# Minibinder designs against a CdiI immunity protein

The target is a CdiI immunity protein domain-containing protein from Enterobacterales.

Target sequence: MKDINVFGLDSLIALYFGQNYDLFGSGESVEAQIDAWIADTPPALRHGLIGDIDQFTEESDNLEEDFENRYGAEFSTELWDTTPVDFLSLLKKKVTSSLS

Starting binder: MEEERKILRKYKRKLREMFRKVAHFLEDEAAEDARWLRTEMIKQLEKFLYYIQQLYENFPDMDEETREEFRELMEEVEEIIEELEEEEEALQ

Predicted starting complex, target first:
């Protein structure tokens, strides 16, 4: 298991997708929660999140397994109708687009 | 300036609601479940504290009143974490 510093990703998941997700966004969809995070978050931290996603992906040998090991206790991607790969891809895409 | 205040008010309300949820669950749960819930809430509050600190450091041109309110929020989160840690120790 890797020991990496991706605290921006950790906090996004813990807050916007954890047991208190409905305090941070509407809970209607993954997209809605990501939009809520983007609306709350200044550009410097949005850039940092993209870096965290890249680092997590680059350091991972099995992305789905590593994601579930790190986040599975607080974030069930199945309950949100997504997968770790699809979630990270969508997150990076939407956050990158917010910076154009 | 107005945008930072809106976000600050939102996070103050989020903190109050997170604390209410923890207090409600602790009243209703057996001692073993209550310990697990305290530990998980401490972890969530630490993530919350980290995120607020990053907001504080990365909002440019924040006025001093708003800056002080962020500091107060961070202190409040730290106090709640300490209270939960003390309660966990007392239940041994």
């Amino acid at each position: 298991m890797k020991d990496i510093n991706v605290f921006g990703l950790d906090s996004l998941i813990a807050l916007y997708f954890g047991q208190n997700y409905d305090l941070f966004g509407s809970g209607e969809s993954v997209e809605a929660q990501i939009d809520a995070w983007i609306a709350d978050t200044p550009p410097a931290l949005r850039h940092g999140l993209i870096g965290d996603i890249d680092q997590f992906t680059e350091e991972s040998d099995n992305l789905e397994e590593d994601f579930e090991n790190r986040y599975g206790a607080e974030f069930s991607t199945e309950l949100w109708d997504t997968t770790p790969v699809d979630f990270l891809s969508l997150l990076k895409k939407k956050v990158t687009s917010s910076l154009s | 300036m107005e945008e930072e205040r809106k976000i600050l008010r939102k996070y103050k309300r989020k903190l109050r609601e997170m604390f209410r949820k923890v207090a409600h669950f602790l009243e209703d749960e057996a001692a073993e479940d209550a310990r697990w819930l305290r530990t998980e809430m401490i972890k969530q509050l630490e993530k919350f504290l980290y995120y607020i600190q990053q907001l504080y450091e990365n909002f440019p041109d924040m006025d001093e009143e708003t800056r002080e309110e962020f500091r107060e929020l961070m202190e409040e989160v730290e106090e709640i974490i300490e209270e939960l840690e003390e309660e966990e120790e007392a239940l041994q």

Nothing here has been measured: the structures and all effects on binding are computed.

## Both helices and the target's Leu23–Phe24 patch

The first design puts glutamate in place of Lys14 and methionine in place of Glu17 on the binder's first helix. Both original residues pack against target Leu23, and Lys14 also touches target Phe24 and hydrogen-bonds to the Leu23 backbone. The pair is computed to be strongly unfavorable, with no reliable pose. Glutamate may be repelled by this acidic target, though either replacement could be responsible.

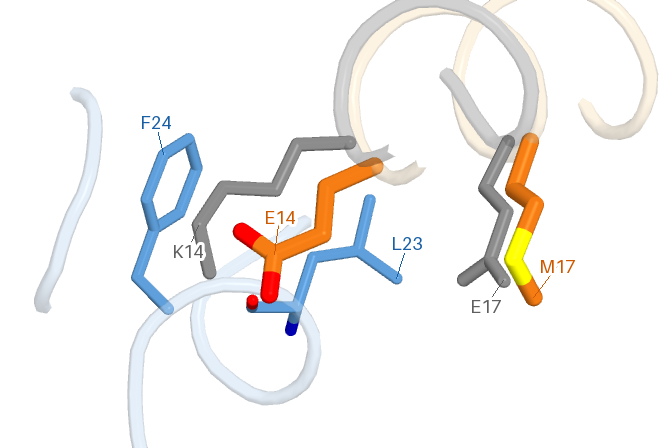
Glutamate in place of Lys14 and methionine in place of Glu17, laid onto the baseline pose by target Leu23 and Phe24, with old side chains gray, new ones orange and target residues blue. Dashes in these pictures mark polar contacts in a single prediction; a bond that most other predictions lack is treated as absent in the text.

On the second helix, isoleucine goes in place of Tyr50, which rests on target Phe7, and tyrosine in place of Leu55, which rests on target Pro42. This is predicted to be severely damaging, and the binder cannot be placed with confidence. The larger ring at 55 may crowd the interface.

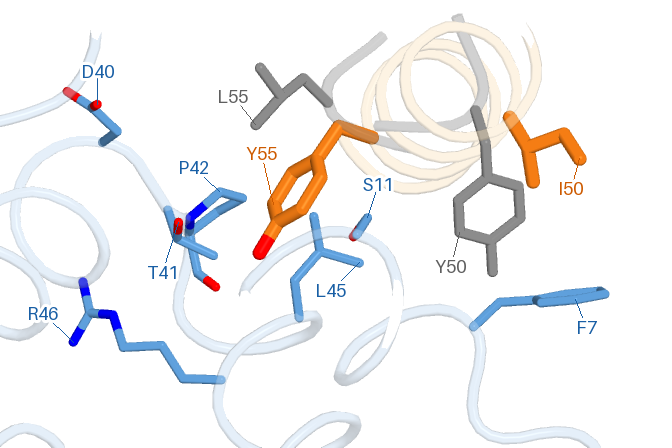
Isoleucine in place of Tyr50 and tyrosine in place of Leu55, on the baseline pose near target Phe7, Thr41, Pro42 and Leu45.

The next design has asparagine in place of Glu17, serine in place of Met18, leucine in place of Lys21 and lysine in place of Tyr51. Met18 only grazes the target, Lys21 hydrogen-bonds to target Asn20, and Tyr51 packs against target Leu15 and hydrogen-bonds to Thr41. The set is computed to be highly unfavorable, and no dependable complex forms. A charge in the largely nonpolar site around 51 is one plausible cause.

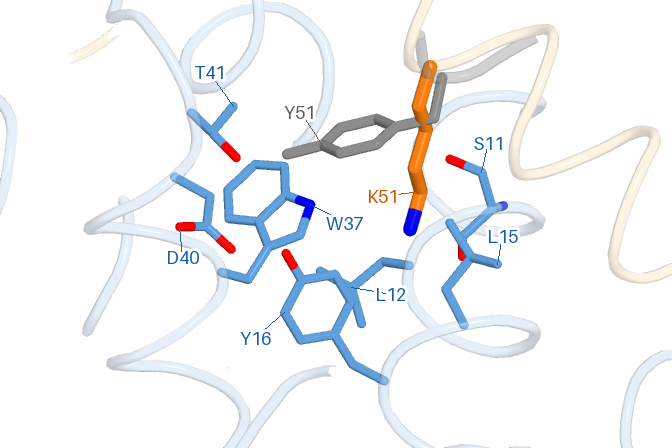
Lysine in place of Tyr51, on the baseline pose near target Leu15, Tyr16, Trp37 and Thr41.

Another combines aspartate in place of Lys14, valine in place of Glu17, threonine in place of Met18 and serine in place of Gln44. The first three lie by target Leu23, while Gln44 hydrogen-bonds to target Asn20. Together they are predicted to be very damaging, leaving the pose uncertain. Serine may fall short of that asparagine, and valine and threonine are modest helix formers.

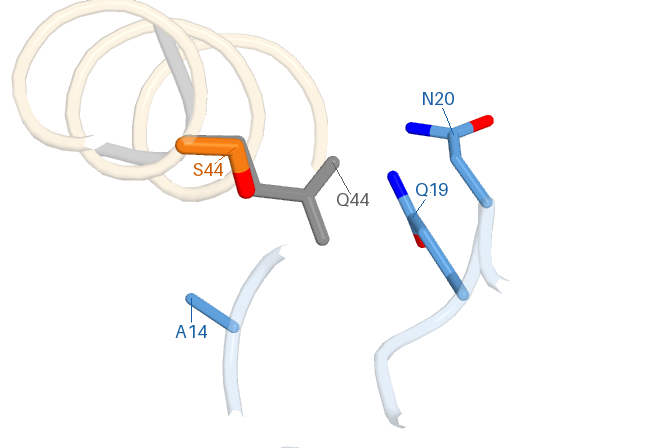
Serine in place of Gln44, on the baseline pose near target Ala14, Gln19 and Asn20.

Threonine in place of Lys14, against target Leu23 and Phe24, is tested alone. It is predicted to be strongly advantageous and becomes the baseline. Thr14 keeps the packing and the backbone hydrogen bond, while binder Lys10 gains packing on target Phe24 and a hydrogen bond to its backbone. A compact, neutral side chain probably leaves room for Lys10, and positive charge at 14 appears unnecessary.

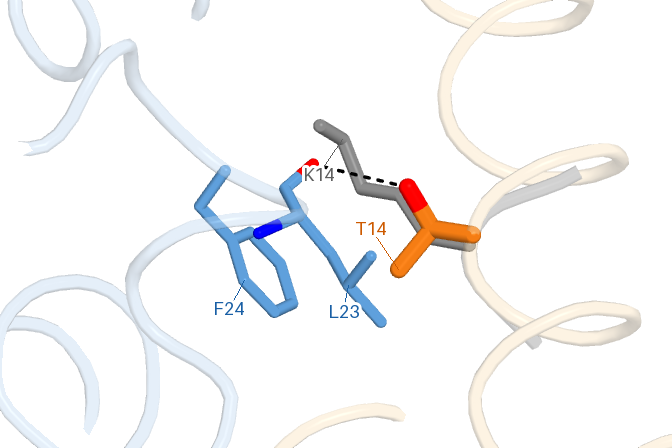
Threonine in place of Lys14, beside target Leu23 and Phe24.

Next come glutamate in place of Lys10, isoleucine in place of both Lys21 and Glu40, and glycine in place of Phe59. Lys10 holds target Phe24 and forms a salt bridge with Asp40. Lys21 bonds to target Asn20, Glu40 brushes target Gln19, and Phe59 covers target Pro42. The combination is computed to be very unfavorable, without a trustworthy pose. Turning a salt bridge into a meeting of two acids is a likely contributor.

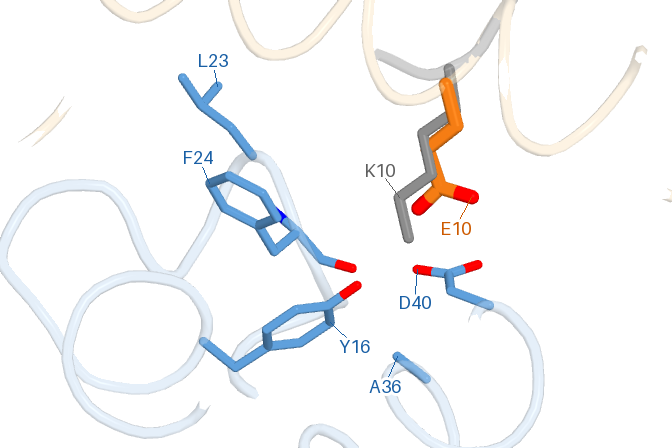
Glutamate in place of Lys10, on the baseline pose near target Phe24 and Asp40.

## The second helix over the target's Leu15 and Pro42

Phenylalanine in place of Tyr51, the partner of target Leu15 and Thr41, comes with asparagine in place of Met41, arginine in place of Lys43 and alanine in place of Glu75, three positions with no steady target contact. The design is computed to be favorable, and all four replacements enter the baseline. Phe51 gives up the hydrogen bond but packs against target Leu15, Tyr16, Trp37 and Thr41. Binder Leu55 moves from target Pro42 to Thr41 and Leu45, and binder Asn58 reaches target Ala44. Losing the hydroxyl may let the ring settle better, although that replacement is not isolated.

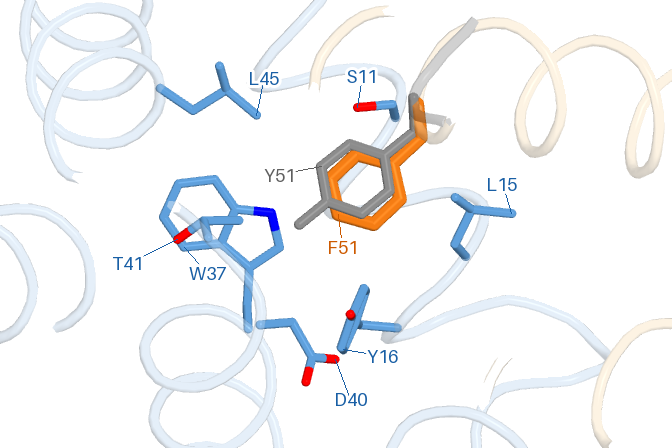
Phenylalanine in place of Tyr51, among target Leu15, Tyr16, Trp37 and Thr41.

The following design has leucine in place of Phe51, in that same site, and phenylalanine in place of Gln44, which touches target Gln19 and hydrogen-bonds to Asn20 and the Ala14 backbone. The prediction is that this is damaging. Phe44 packs on target Leu15, Asn20 and Phe24 but makes neither hydrogen bond, and Leu51 retains only target Leu15. Binder Tyr11 also loses target Asp40. The new packing apparently cannot repay these losses.

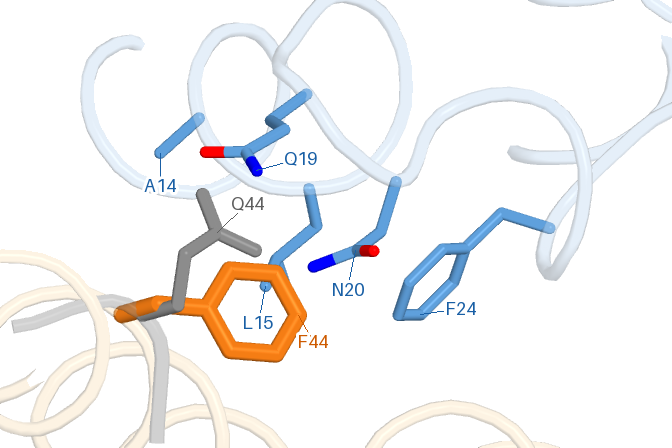
Phenylalanine in place of Gln44, near target Ala14, Leu15, Gln19, Asn20 and Phe24.

Methionine in place of Phe51, over target Leu15, is paired with histidine in place of Phe59, the loop residue on target Pro42. This is computed to be unfavorable. Met51 touches target Ser11 and Leu15 but misses Tyr16, Trp37 and Thr41, while His59 hardly reaches the proline. Binder Tyr11 again lets go of target Asp40. A flexible chain probably fills the site less well than a ring.

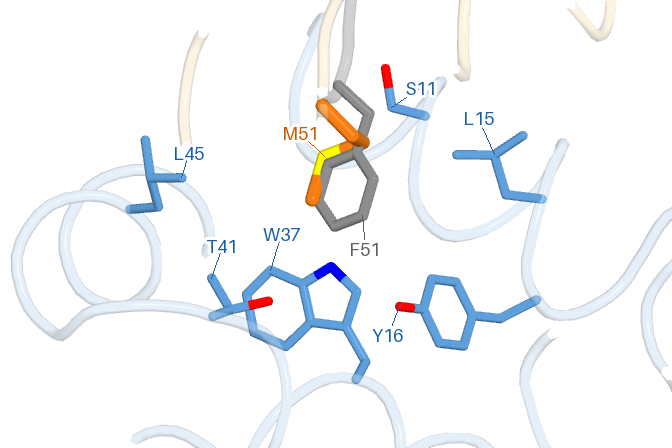
Methionine in place of Phe51, near target Ser11, Leu15, Tyr16, Trp37 and Thr41.

Methionine in place of Phe51 returns with phenylalanine in place of Thr14, tyrosine in place of Phe48 and arginine in place of Asn58. Thr14 sits on target Leu23 and Phe24, Phe48 on target Leu15 and Phe24, and Asn58 on target Ala44 and Leu45. The result is predicted to be heavily damaging, with no credible pose. Extra bulk at 14 and a hydroxyl at 48 may both disturb the packing around target Phe24.

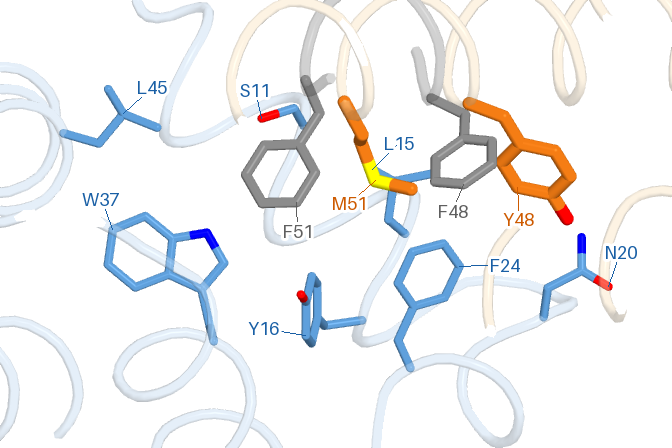
Methionine in place of Phe51 and tyrosine in place of Phe48, on the baseline pose near target Leu15, Tyr16 and Phe24.

Glycine in place of Asn58 alone removes the side chain lying on target Ala44 and Leu45. It is predicted to be tolerated, with no real change, and the baseline stands. Gly58 only skims target Pro42 and Leu45, so this edge contact seems to contribute little.

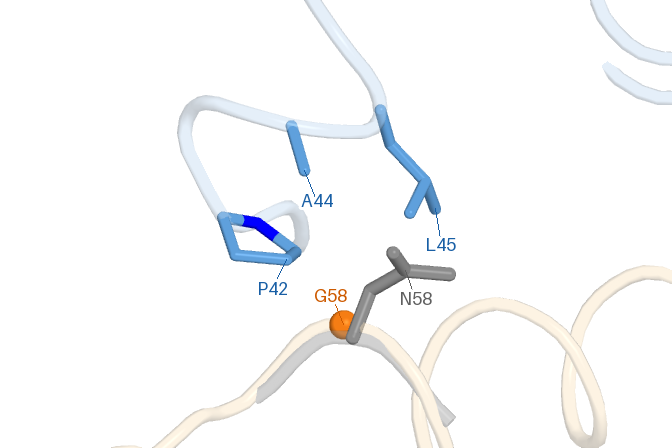
Glycine in place of Asn58, near target Pro42, Ala44 and Leu45.

Tyrosine goes in place of Asn41, which grazes target Gln19, and aspartate in place of Phe51, the ring against target Leu15, Tyr16, Trp37 and Thr41. These are computed to be strongly unfavorable. Tyr41 stays peripheral, Asp51 keeps only target Leu15, and the binder shifts, breaking the hydrogen bonds from its Tyr11 to target Asp40 and its Thr14 to target Leu23. A short, charged group in a nonpolar site is the likelier cause.

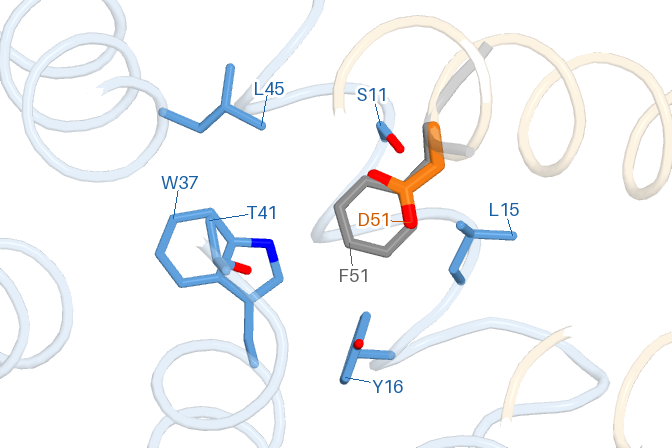
Aspartate in place of Phe51, near target Leu15, Tyr16, Trp37 and Thr41.

## The target's Phe7 face and the interface rim

One design puts arginine in place of Lys21, which hydrogen-bonds to target Asn20, and isoleucine in place of Lys47, which lies on target Ala14 and Leu15. The pair is predicted to be advantageous and is carried forward. Arg21 keeps the hydrogen bond, adds a salt bridge to target Asp22 and packs on Leu23. Ile47 covers target Phe7, Ser11, Ala14 and Leu15. Binder Arg43 gains a salt bridge to target Glu74, though binder Phe51 loses target Trp37. Arginine's reach and isoleucine's nonpolar surface could each account for the gain.

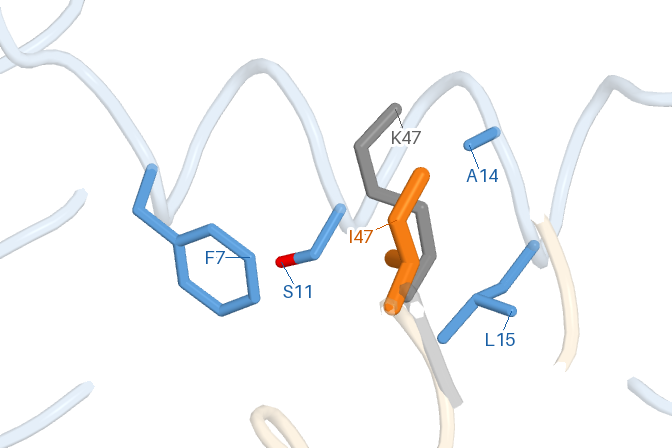
Isoleucine in place of Lys47, against target Phe7, Ser11, Ala14 and Leu15.

The next has lysine in place of Tyr50, methionine in place of both Gln54 and Leu55, and isoleucine in place of Phe59. Tyr50 touches target Phe7, and the others share target Thr41, Pro42 and Leu45. The set is predicted to be tolerated, without improvement, and is not kept. Lys50 and Met54 touch target Phe7, Met54 retains Leu45, and Met55 and Ile59 rest on target Pro42. Binder Tyr11 and Phe51 lose some contacts, which the new packing may offset.

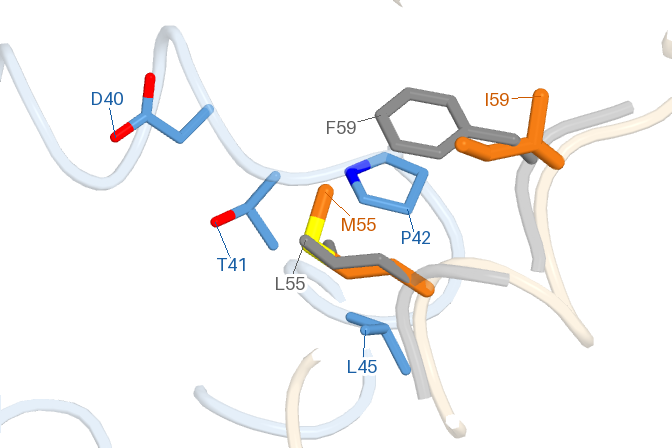
Methionine in place of Leu55 and isoleucine in place of Phe59, near target Thr41, Pro42 and Leu45.

Glutamate in place of Tyr50 changes a single neighbor of target Phe7. The effect is computed to be neutral, so the baseline holds. Glu50 still packs on that ring, and binder Gln54 joins it. Position 50 appears to need neither aromaticity nor a particular charge.

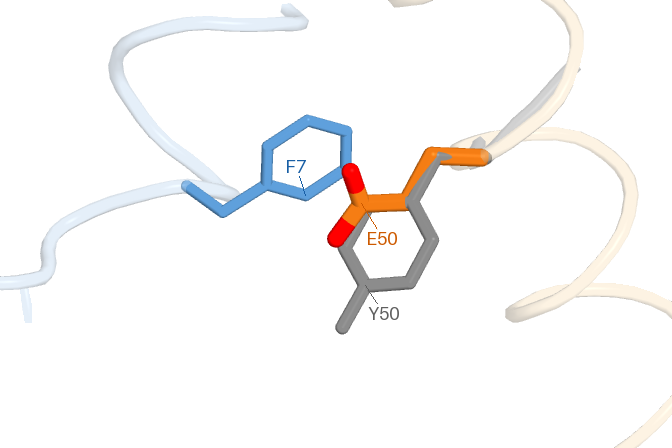
Glutamate in place of Tyr50, beside target Phe7.

Another design has glycine in place of Glu17, histidine in place of Arg21, leucine in place of Phe48 and glutamate in place of Leu55. The old residues meet, respectively, target Leu23; Asn20, Asp22 and Leu23; Leu15 and Phe24; and Thr41 and Leu45. The four are predicted to be severely damaging, and no convincing pose emerges. Weakening both helices' contacts at once may be too much.

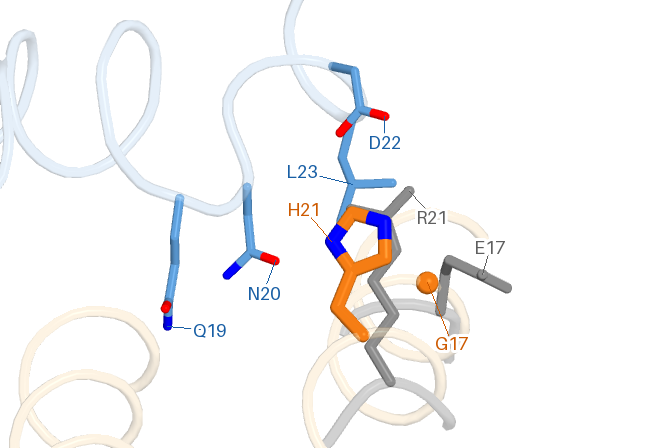
Histidine in place of Arg21 and glycine in place of Glu17, near target Asn20, Asp22 and Leu23.

Proline in place of Glu17, which leans on target Leu23, is tested by itself. It is computed to be unfavorable. Pro17 keeps that contact, but binder Phe51 loses target Tyr16 and Thr41, and binder Leu55 slips from target Thr41 to Pro42. Proline lacks the backbone NH that a helix uses, so it may distort the first helix and unsettle the second.

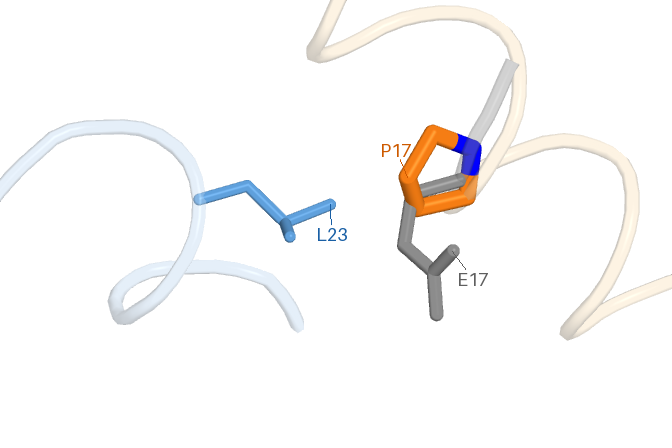
Proline in place of Glu17, beside target Leu23.

Phenylalanine in place of the binder's Glu40 removes an acid lying near target Glu74. The replacement is predicted to be tolerated but brings no gain and is not adopted. Phe40 packs on target Gln19, while binder Arg43 loses its salt bridge and binder Phe59 loses target Thr41. These changes may cancel.

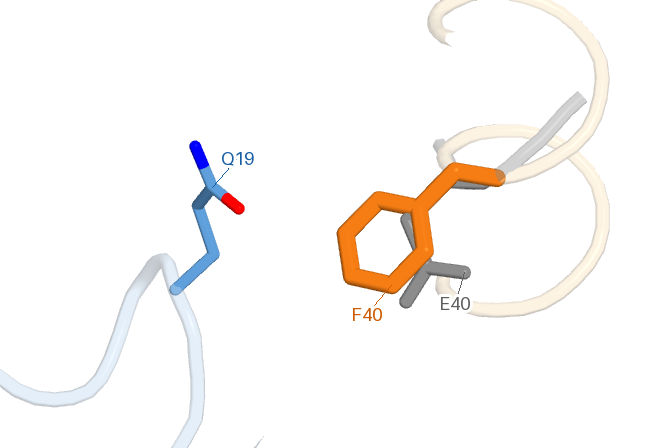
Phenylalanine in place of Glu40, beside target Gln19.

Glutamine in place of Tyr11 is combined with alanine in place of Arg20, glycine in place of Asn58 and glutamine in place of Glu76. Tyr11 hydrogen-bonds to target Tyr16 and Asp40 and packs on Phe24 and Asp40. Asn58 touches target Ala44 and Leu45, and the other two have no steady contact. The design is predicted to be damaging. Gln11 scarcely reaches the tyrosine's partners, and binder Phe51 and Leu55 lose target Thr41. Since Gly58 was tolerated alone on an earlier baseline, losing Tyr11 is the probable cause.

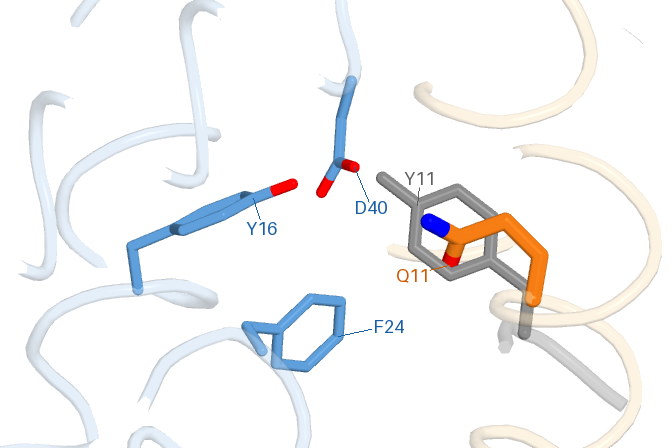
Glutamine in place of Tyr11, near target Tyr16, Phe24 and Asp40.

## The whole interface

The best design carries Thr14, Arg21, Asn41, Arg43, Ile47, Phe51 and Ala75. It is computed to be far more favorable than the start, with a confidently predicted interface.

Final binder: MEEERKILRKYKRTLREMFRRVAHFLEDEAAEDARWLRTENIRQLEIFLYFIQQLYENFPDMDEETREEFRELMAEVEEIIEELEEEEEALQ

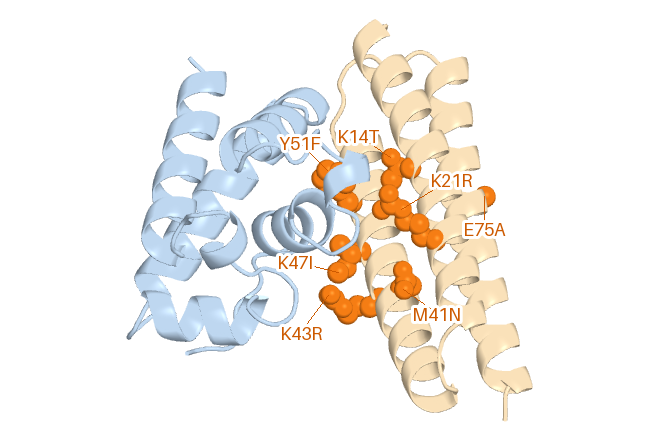
The final complex, with the target pale blue, the binder pale orange and side chains that differ from the start as orange spheres.

The predictions favor a nonpolar center on the binder's second helix: Ile47, Phe48 and Phe51 surround target Leu15 and extend to Phe7, Phe24 and Tyr16. Binder Leu55 and Phe59 continue over target Thr41, Pro42 and Leu45, where other nonpolar side chains can serve.

On the first helix, they favor compact, neutral Thr14 at target Leu23 and Phe24, with Lys10 and Tyr11 engaging target Asp40. Binder Arg21 suits target Asn20 and Asp22, and binder Gln44 supplies another hydrogen bond to that asparagine. Binder positions 40, 50 and 58 appear permissive.

The predictions argue against proline at binder position 17. They also disfavor acids at 10, 14 or 55, a bulky ring at 14, loss of Tyr11, and charged or nonaromatic side chains at 51, though that evidence comes from designs with several replacements.